The target is a DUF5640 domain-containing protein from Idiomarinaceae.

Target sequence: MKSYNYLLMAAVSLFGLSACSDGPGELEGKWQIDNAIFKSTVIYRDGEEETMGIISPVSYRHEGNDVYVTYESGLMEGHTIRYTQVNTDEFQFEGGTLKRIE

Starting nanobody, numbered sequentially rather than by an antibody scheme: EVQLLESGGGEVQPGGSLRLSCAASGFTISTSIMSWYRQAPGKQREWVSVIGVKGGTAYAESVKGRFTISRDNAKNTLYLQMSSLRAEDTAVYYCAKNLGPIFRLGLFYWGQGTLVTVKP

The predicted pose of the binder on its target:
Amino acid sequence: MKSYNYLLMAAVSLFGLSACSDGPGELEGKWQIDNAIFKSTVIYRDGEEETMGIISPVSYRHEGNDVYVTYESGLMEGHTIRYTQVNTDEFQFEGGTLKRIE
Amino acid sequence: EVQLLESGGGEVQPGGSLRLSCAASGFTISTSIMSWYRQAPGKQREWVSVIGVKGGTAYAESVKGRFTISRDNAKNTLYLQMSSLRAEDTAVYYCAKNLGPIFRLGLFYWGQGTLVTVKP
Repeated sequence: MKSYNYLLMAAVSLFGLSACSDGPGELEGKWQIDNAIFKSTVIYRDGEEETMGIISPVSYRHEGNDVYVTYESGLMEGHTIRYTQVNTDEFQFEGGTLKRIE
Repeated sequence: EVQLLESGGGEVQPGGSLRLSCAASGFTISTSIMSWYRQAPGKQREWVSVIGVKGGTAYAESVKGRFTISRDNAKNTLYLQMSSLRAEDTAVYYCAKNLGPIFRLGLFYWGQGTLVTVKP
């Protein structure tokens, strides 16, 4: 169905397929980055990441509790971070922990 | 286990040159974002240079044109070629592997550092 009710859903498309698989999912939102050395914040939105006021295009790939974030341009291009969800408000990754702020 | 071992530091006169090396183990340097940072006495650690996965490079304005970051993937080693050194380049230099969203945040595994002293 290509109706615009369905387009409301499907400019995103249902199966939870492309749009749901390609969106940030549970990673969407504002997060405090914690590690042993310092703290900072990161924001994940559809197709993009914002850190320290810098917006970078990213793509997302979901596998179970993991969300893989790959940078799509700039010096970061090709860099991929694996975030593993611990609970609704927490992901873990090689560099530390994301704790949800919003 | 990720390990980074910097070497090549030492004392040098103004205008001189040094090449720093960073031997990496526990990961493949060619698929990582790698950086050099430095910390002068009593100051915060500051970014110096970065090399991306695709080989793109960037430099802090204070070192642009004088420092060159490079890597040898066969040796799993990162380099910083420093030339036209100045007294203000005196610092402990650190090699770093990026672990986080943006390379300037300092989300890295860090080496122990190597001291570069440029005599006044």

Every structure and outcome here is a computed prediction, and none has been checked by experiment.

What is your best estimate: does N98E/I102W in the binder strengthen, weaken or preserve binding? Preserves it, by this prediction. In the binder's CDR3 loop, N98 gives up a hydrogen bond to target H79. Position 102 already rests on target T51, and as tryptophan it adds a hydrogen bond there and reaches target I33 and F93. Gains and losses may cancel. The starting design remains the template, the best design so far, on which each candidate is built.

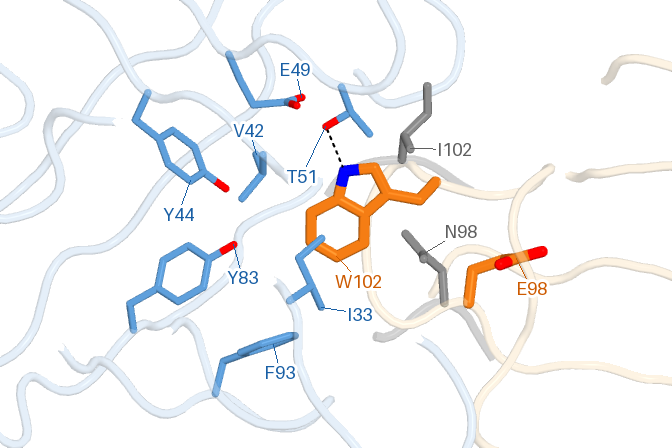
I102W and N98E near target I33, T51 and F93, with old side chains gray, new ones orange and target residues blue. In every panel, a dashed line is a polar contact in that particular model; a bond that most other predictions lack is treated as absent in the text.

How would you classify the effect of N98Q/F103M on affinity: enhancing, neutral or detrimental? Neutral, as modelled. Binder Q98 only grazes target H79, where asparagine makes a hydrogen bond, while M103 covers target L75 and M76 as phenylalanine does. Two candidates have now shed that bond at no clear cost, suggesting that it contributes little. The template stays.

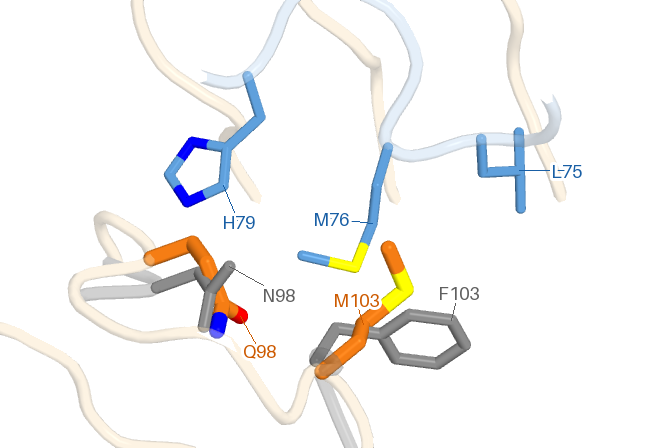
F103M and N98Q beside target L75, M76 and H79.

Is binding diminished in the G56R/F103W candidate? No, it is predicted to be greatly enhanced. In CDR2, binder G56 hardly reaches target L75, whereas arginine lies along target G74 and L75, hydrogen-bonds to the G74 backbone and forms a salt bridge with E77. Binder W103 keeps the contacts with target L75 and M76, and binder V50 now meets L75 too. The new contacts point toward arginine, but neither swap is tested alone. Both enter the template.

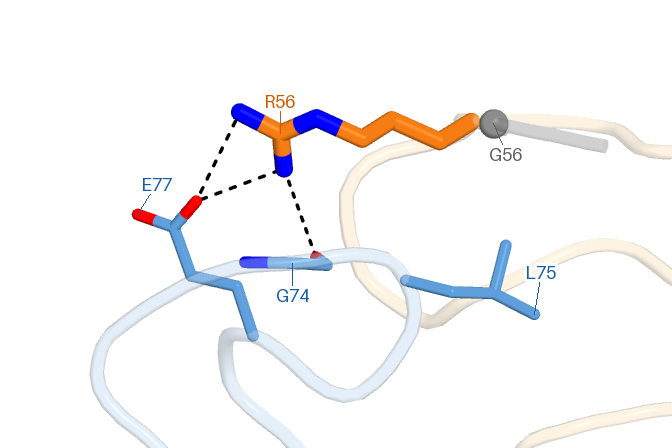
G56R beside target G74, L75 and E77.

L99Y/P101F/W103L: keep or toss, binding-wise? Toss, since predicted binding worsens sharply. In the template, binder L99 rests on target E94 and G95, and W103 on target L75 and M76. Binder P101 nestles among target I33, I81 and F93, its backbone hydrogen-bonded to target Y71. The candidate cannot be placed reliably, so its contacts are unknown, though two new aromatic rings may crowd the loop.

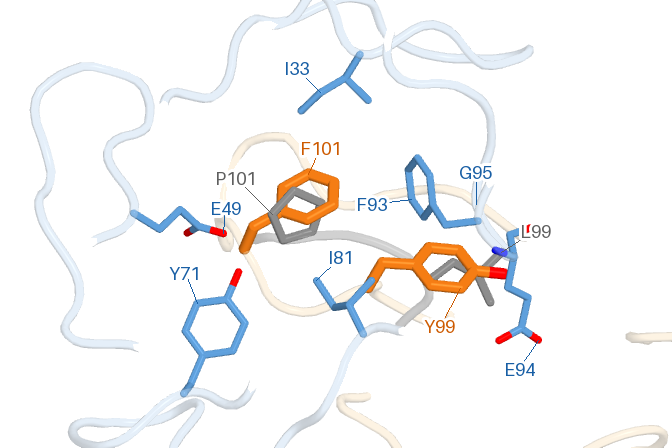
P101F and L99Y among target I33, Y71, I81, F93, E94 and G95.

Before L99F/P101I goes on the order sheet, does it hurt binding? Yes, predicted binding suffers. Binder F99 still lies against target E94 and G95. Binder I101, however, retains only target I33, losing proline's contacts with I81 and F93 and the backbone bond to Y71. Proline's ring may hold a turn that isoleucine cannot, although the two swaps are not separated.

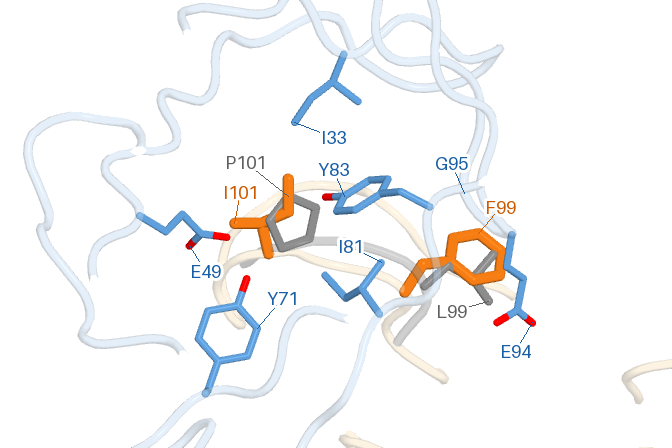
P101I and L99F near target I33, Y71, I81, E94 and G95.

Is the interaction likely to be reinforced by G52Y/K97R? No, it is predicted to be badly undermined. In the template, binder G52 sits just at the edge of target L75, and binder K97 forms a salt bridge with target E94. No dependable arrangement emerges for the candidate. Arginine preserves the charge, so a bulky tyrosine replacing glycine is the more natural suspect, but either could be responsible.

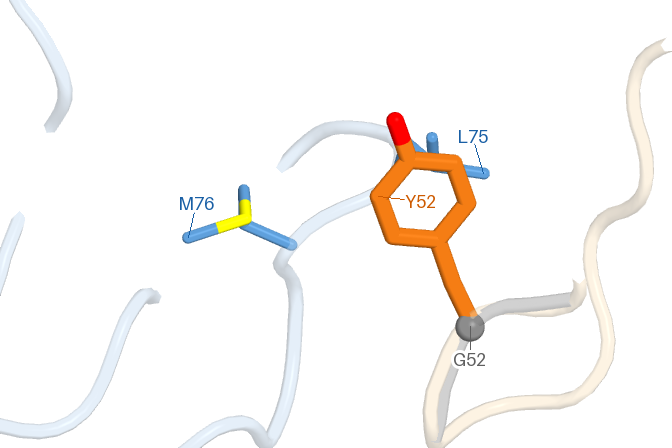
G52Y beside target L75 and M76, with the candidate laid onto the template's pose.

Would you estimate that P101L/W103M strengthens, weakens or preserves binding? Weakens it greatly, by this prediction. The binder loses the proline that fits against target I33, I81 and F93, along with the broad ring covering target L75 and M76. Where the new side chains would sit is uncertain. Both are hydrophobic but more flexible, which suggests that greasiness alone is not enough here.

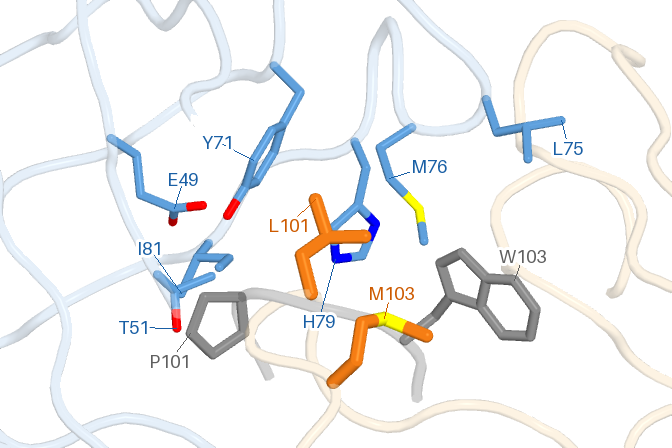
P101L and W103M near target Y71, L75, M76 and I81.

Is K54I/R56D enhancing, neutral or detrimental for affinity? Strongly detrimental, as computed. Binder K54 leans on target E77, and R56 forms a salt bridge to that same glutamate while holding target G74 and L75. The swaps remove two positive charges and bring in a negative one. Repulsion from E77 is a reasonable inference, though there is no trustworthy complex to inspect.

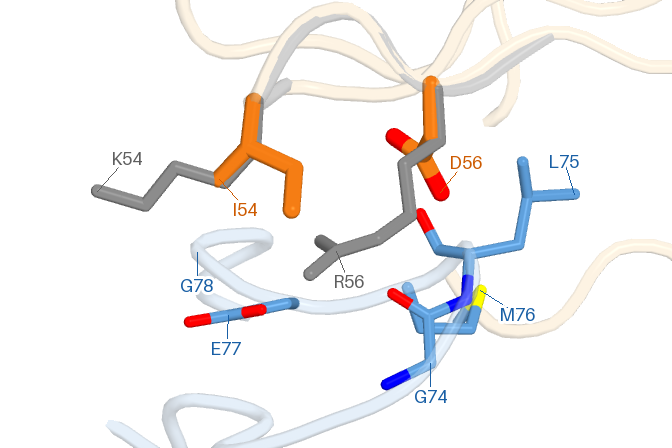
R56D and K54I near target G74, L75 and E77, with the candidate overlaid on the template's pose.

Does K54H/L105H diminish binding? Yes, predicted binding is much diminished. Binder H54 still touches target E77 and adds G78, but histidine is mostly uncharged. In CDR3, L105 rests on target M52, whereas H105 merely brushes target F38. Binder R56 also slips off target L75. Weaker charge attraction and lost hydrophobic contact may both contribute.

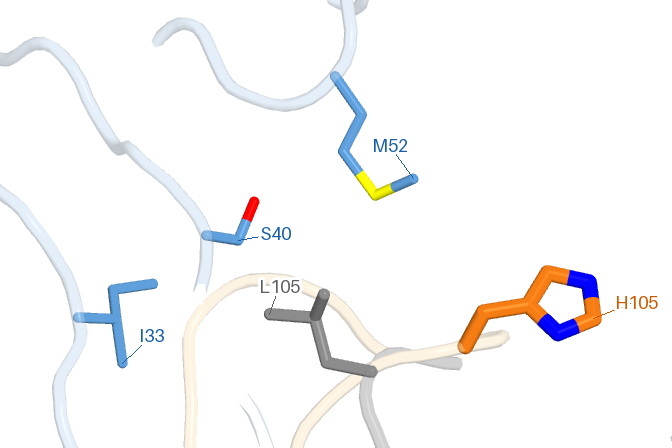
L105H near target I33, S40 and M52.

I33V/N98L/L99V: keep or toss? Keep, because predicted binding improves greatly. In CDR1, binder V33 holds on to target H79 but lets go of M76. Binder L98 covers both, where asparagine scarcely reaches H79. Binder V99 stays against target E94 and G95 and adds a backbone-to-backbone hydrogen bond with G95. Nearby, the binder's G100 backbone bonds to target H79, I102 reaches target I54, and L107 meets target G95. The loop seems to seat more closely, with credit belonging to the set. All three swaps join the template.

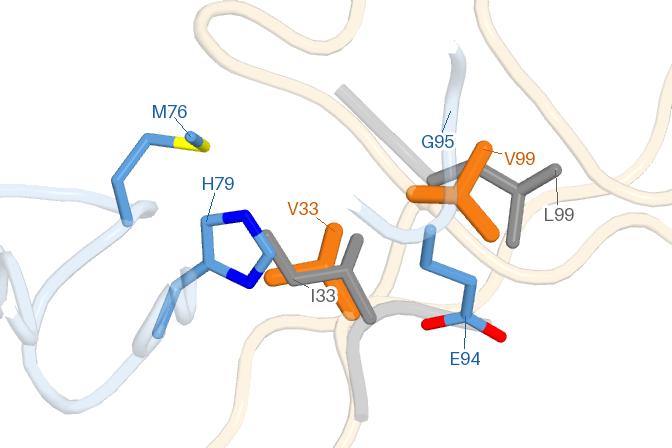
L99V and I33V beside target M76, H79, E94 and G95.

Before we order P101E/L105V, does it hurt binding? Yes, severely, according to the prediction. Binder P101 lies against the hydrophobic target residues I33 and I81, while L105 spans target S40, T51 and M52. The candidate finds no convincing position. Burying a charged glutamate among isoleucines would probably be costly, and valine may be too short to replace leucine.

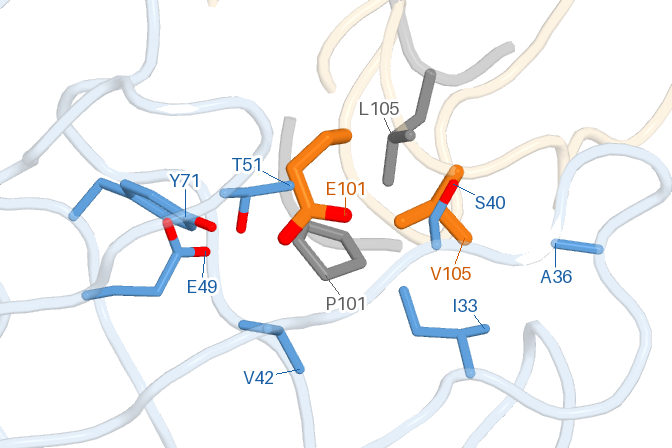
P101E and L105V near target I33, S40, V42 and T51, with the candidate laid onto the template's pose.

Is I102V/W103F likely to reinforce the interaction? No, it is predicted to leave it much as it is. Binder V102 keeps target T51 but loses I54, and F103 only skims target M76, where tryptophan covers L75 and M76. Elsewhere, binder Y109 gains target E94, while R56 lies less closely on target G74. These two positions appear to tolerate some trimming, and the template is unchanged.

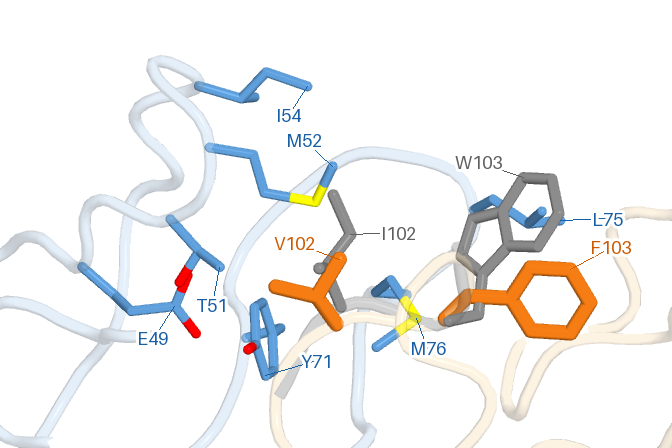
I102V and W103F near target T51, I54, L75 and M76.

What is your estimate for G52M: stronger, weaker or preserved binding? Far weaker, by this prediction. The binder's new methionine makes real contact with target L75, which glycine hardly does, but the whole binder shifts. Its V50 leaves L75, and R56 loses both its packing and its hydrogen bond at target G74. This lone swap suggests that glycine's lack of a side chain lets its neighbours reach the target.

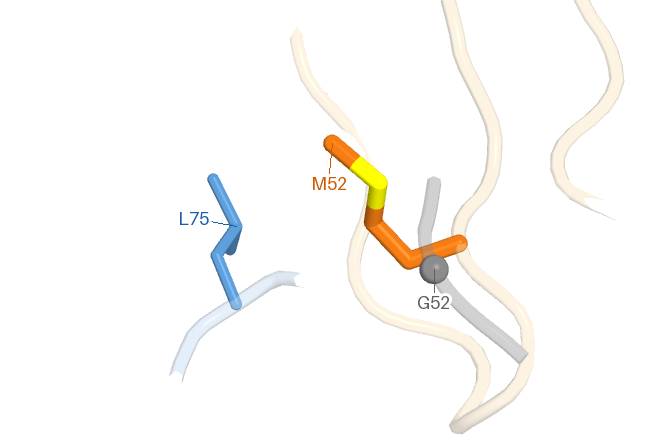
G52M beside target L75.

Would you class P101V/L107Y as enhancing, neutral or detrimental? Strongly detrimental to modelled affinity. Binder V101 keeps target I81 but loses target I33. Binder L107 rests on target F93 and G95, whereas tyrosine meets target I37 instead, and binder I102 loses target I54. The loop's fit seems disturbed at several points, and the blame cannot be divided.

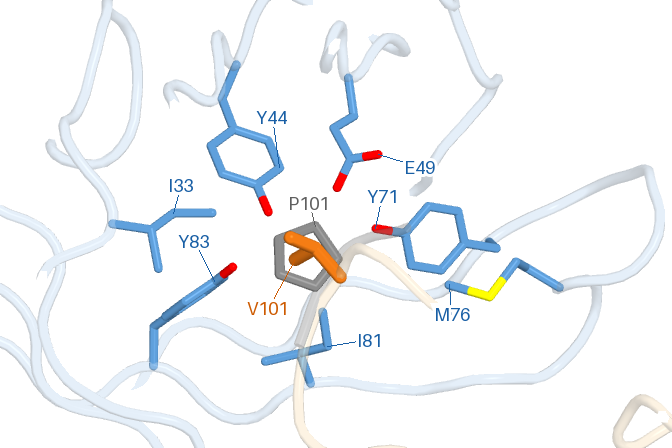
P101V among target I33, Y71, M76 and I81.

Is binding diminished with G52L/W103M? Yes, the prediction has it greatly diminished. Binder L52 presses on target L75, and again V50 loses L75 while R56 loses its hold on target G74. Binder M103 keeps just a trace of tryptophan's contact, at target M76. A new contact between binder R104 and target M52 does not compensate. The echo of G52M suggests crowding in CDR2, though both swaps may matter.

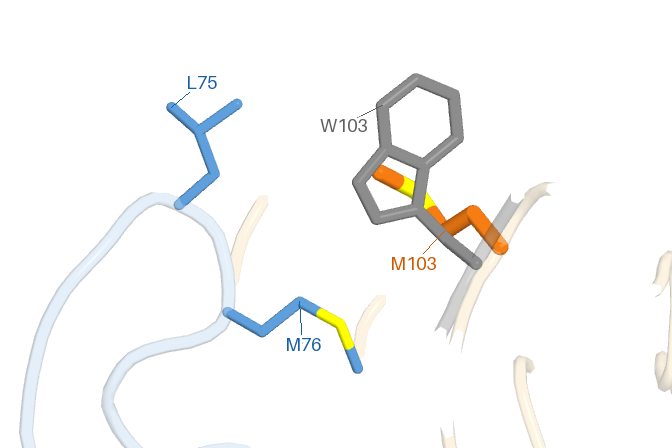
W103M beside target L75 and M76.

V33D/R104Y/L105V: worth keeping, binding-wise? Toss it, as expected binding falls steeply. In the template, binder V33 touches target H79, R104 grazes target M52, and L105 covers target S40, T51 and M52. The candidate has no reliable placement, so contacts cannot identify the cause. A charge at a packed position and a shorter side chain at 105 are both plausible liabilities.

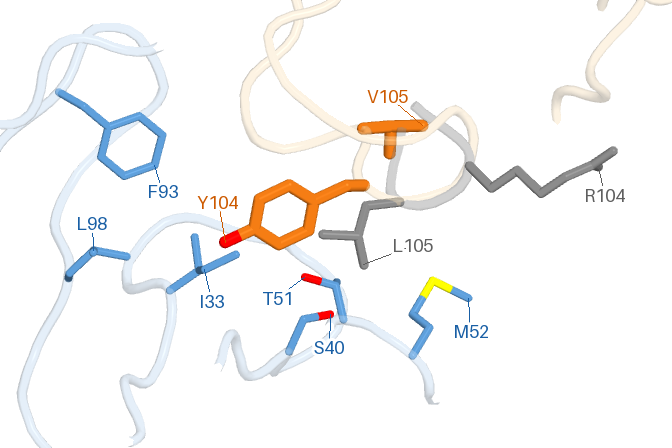
L105V and R104Y near target S40, T51 and M52, with the candidate overlaid on the template's pose.

Before I102H goes on the order sheet, does it hurt binding? No, it is predicted to help. Binder I102 touches target T51 and I54. Histidine keeps I54, trades T51 for M76 and gains a backbone hydrogen bond to target Y71, although binder W103 loses target L75. A compact, partly polar ring may suit this mixed surface and position the backbone for that bond. The swap enters the template.

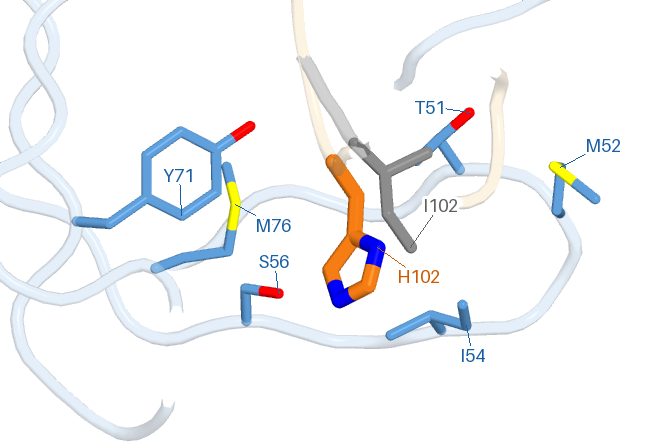
I102H among target T51, I54, Y71 and M76.

Is the interaction likely to be reinforced by G52M/A58V/R104M? No, it is predicted to be undermined. Binder M52 and V58 both settle against target L75, which their predecessors hardly reach, and position 104 moves from target I54 to target M52. Binder P101 gains a backbone bond to target Y71, and L107 reaches target I33. Yet binder V50 again loses L75, and R56 loses target G74. Filling position 52 probably costs more than the added contacts repay, and the template stands.

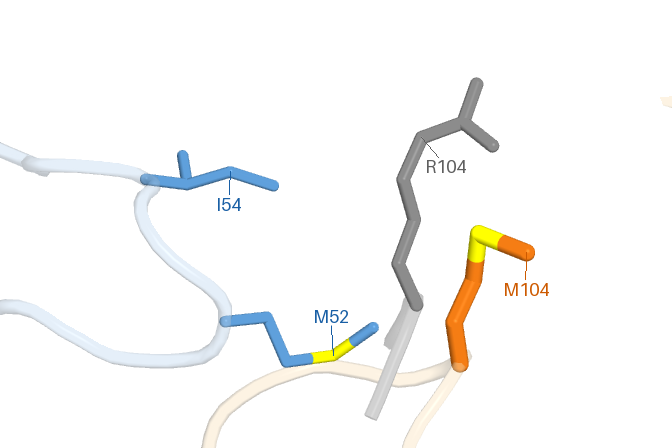
R104M beside target M52 and I54.

The best design overall carries I33V/G56R/N98L/L99V/I102H/F103W. It is predicted to bind far better than the starting nanobody, with a confidently modelled interface.

Final sequence: EVQLLESGGGEVQPGGSLRLSCAASGFTISTSVMSWYRQAPGKQREWVSVIGVKGRTAYAESVKGRFTISRDNAKNTLYLQMSSLRAEDTAVYYCAKLVGPHWRLGLFYWGQGTLVTVKP

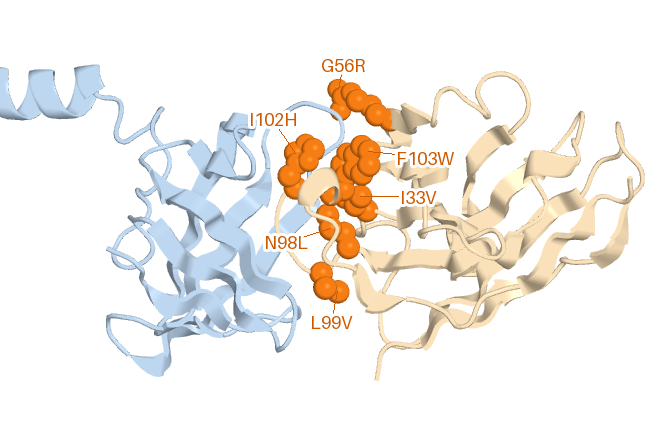
The whole final complex, with the target pale blue, the binder pale orange and side chains that differ from the start as orange spheres.

Against this target, the predictions favor a binder that grips the G74 to E77 loop with CDR2 and spreads CDR3 across the neighbouring strands. In CDR2, that means positive side chains at 54 and 56 facing target E77, with R56 also bonding to the target's G74 backbone. It also means V50 against target L75, and glycine at 52 to leave room.

In CDR3, they favor K97 paired with target E94, and modest hydrophobic side chains at 98 and 99, together with V33 in CDR1, against target M76, H79, E94 and G95. Backbone hydrogen bonds from binder 99, 100 and 102 reach target G95, H79 and Y71, respectively. Proline is preferred at 101, against target I33, V42 and I81, as are leucines at 105 and 107, against target F38, M52 and F93. Binder positions 102 and 103 are more forgiving, with histidine favored at 102 and a large hydrophobic residue at 103.

The predictions argue against a bulky residue at binder position 52, even one that adds contact. Replacing P101, removing the positive charges near target E77, putting an acid at binder 33 and exchanging the leucines at 105 or 107 also look best avoided, although those warnings come only from swaps made in combination.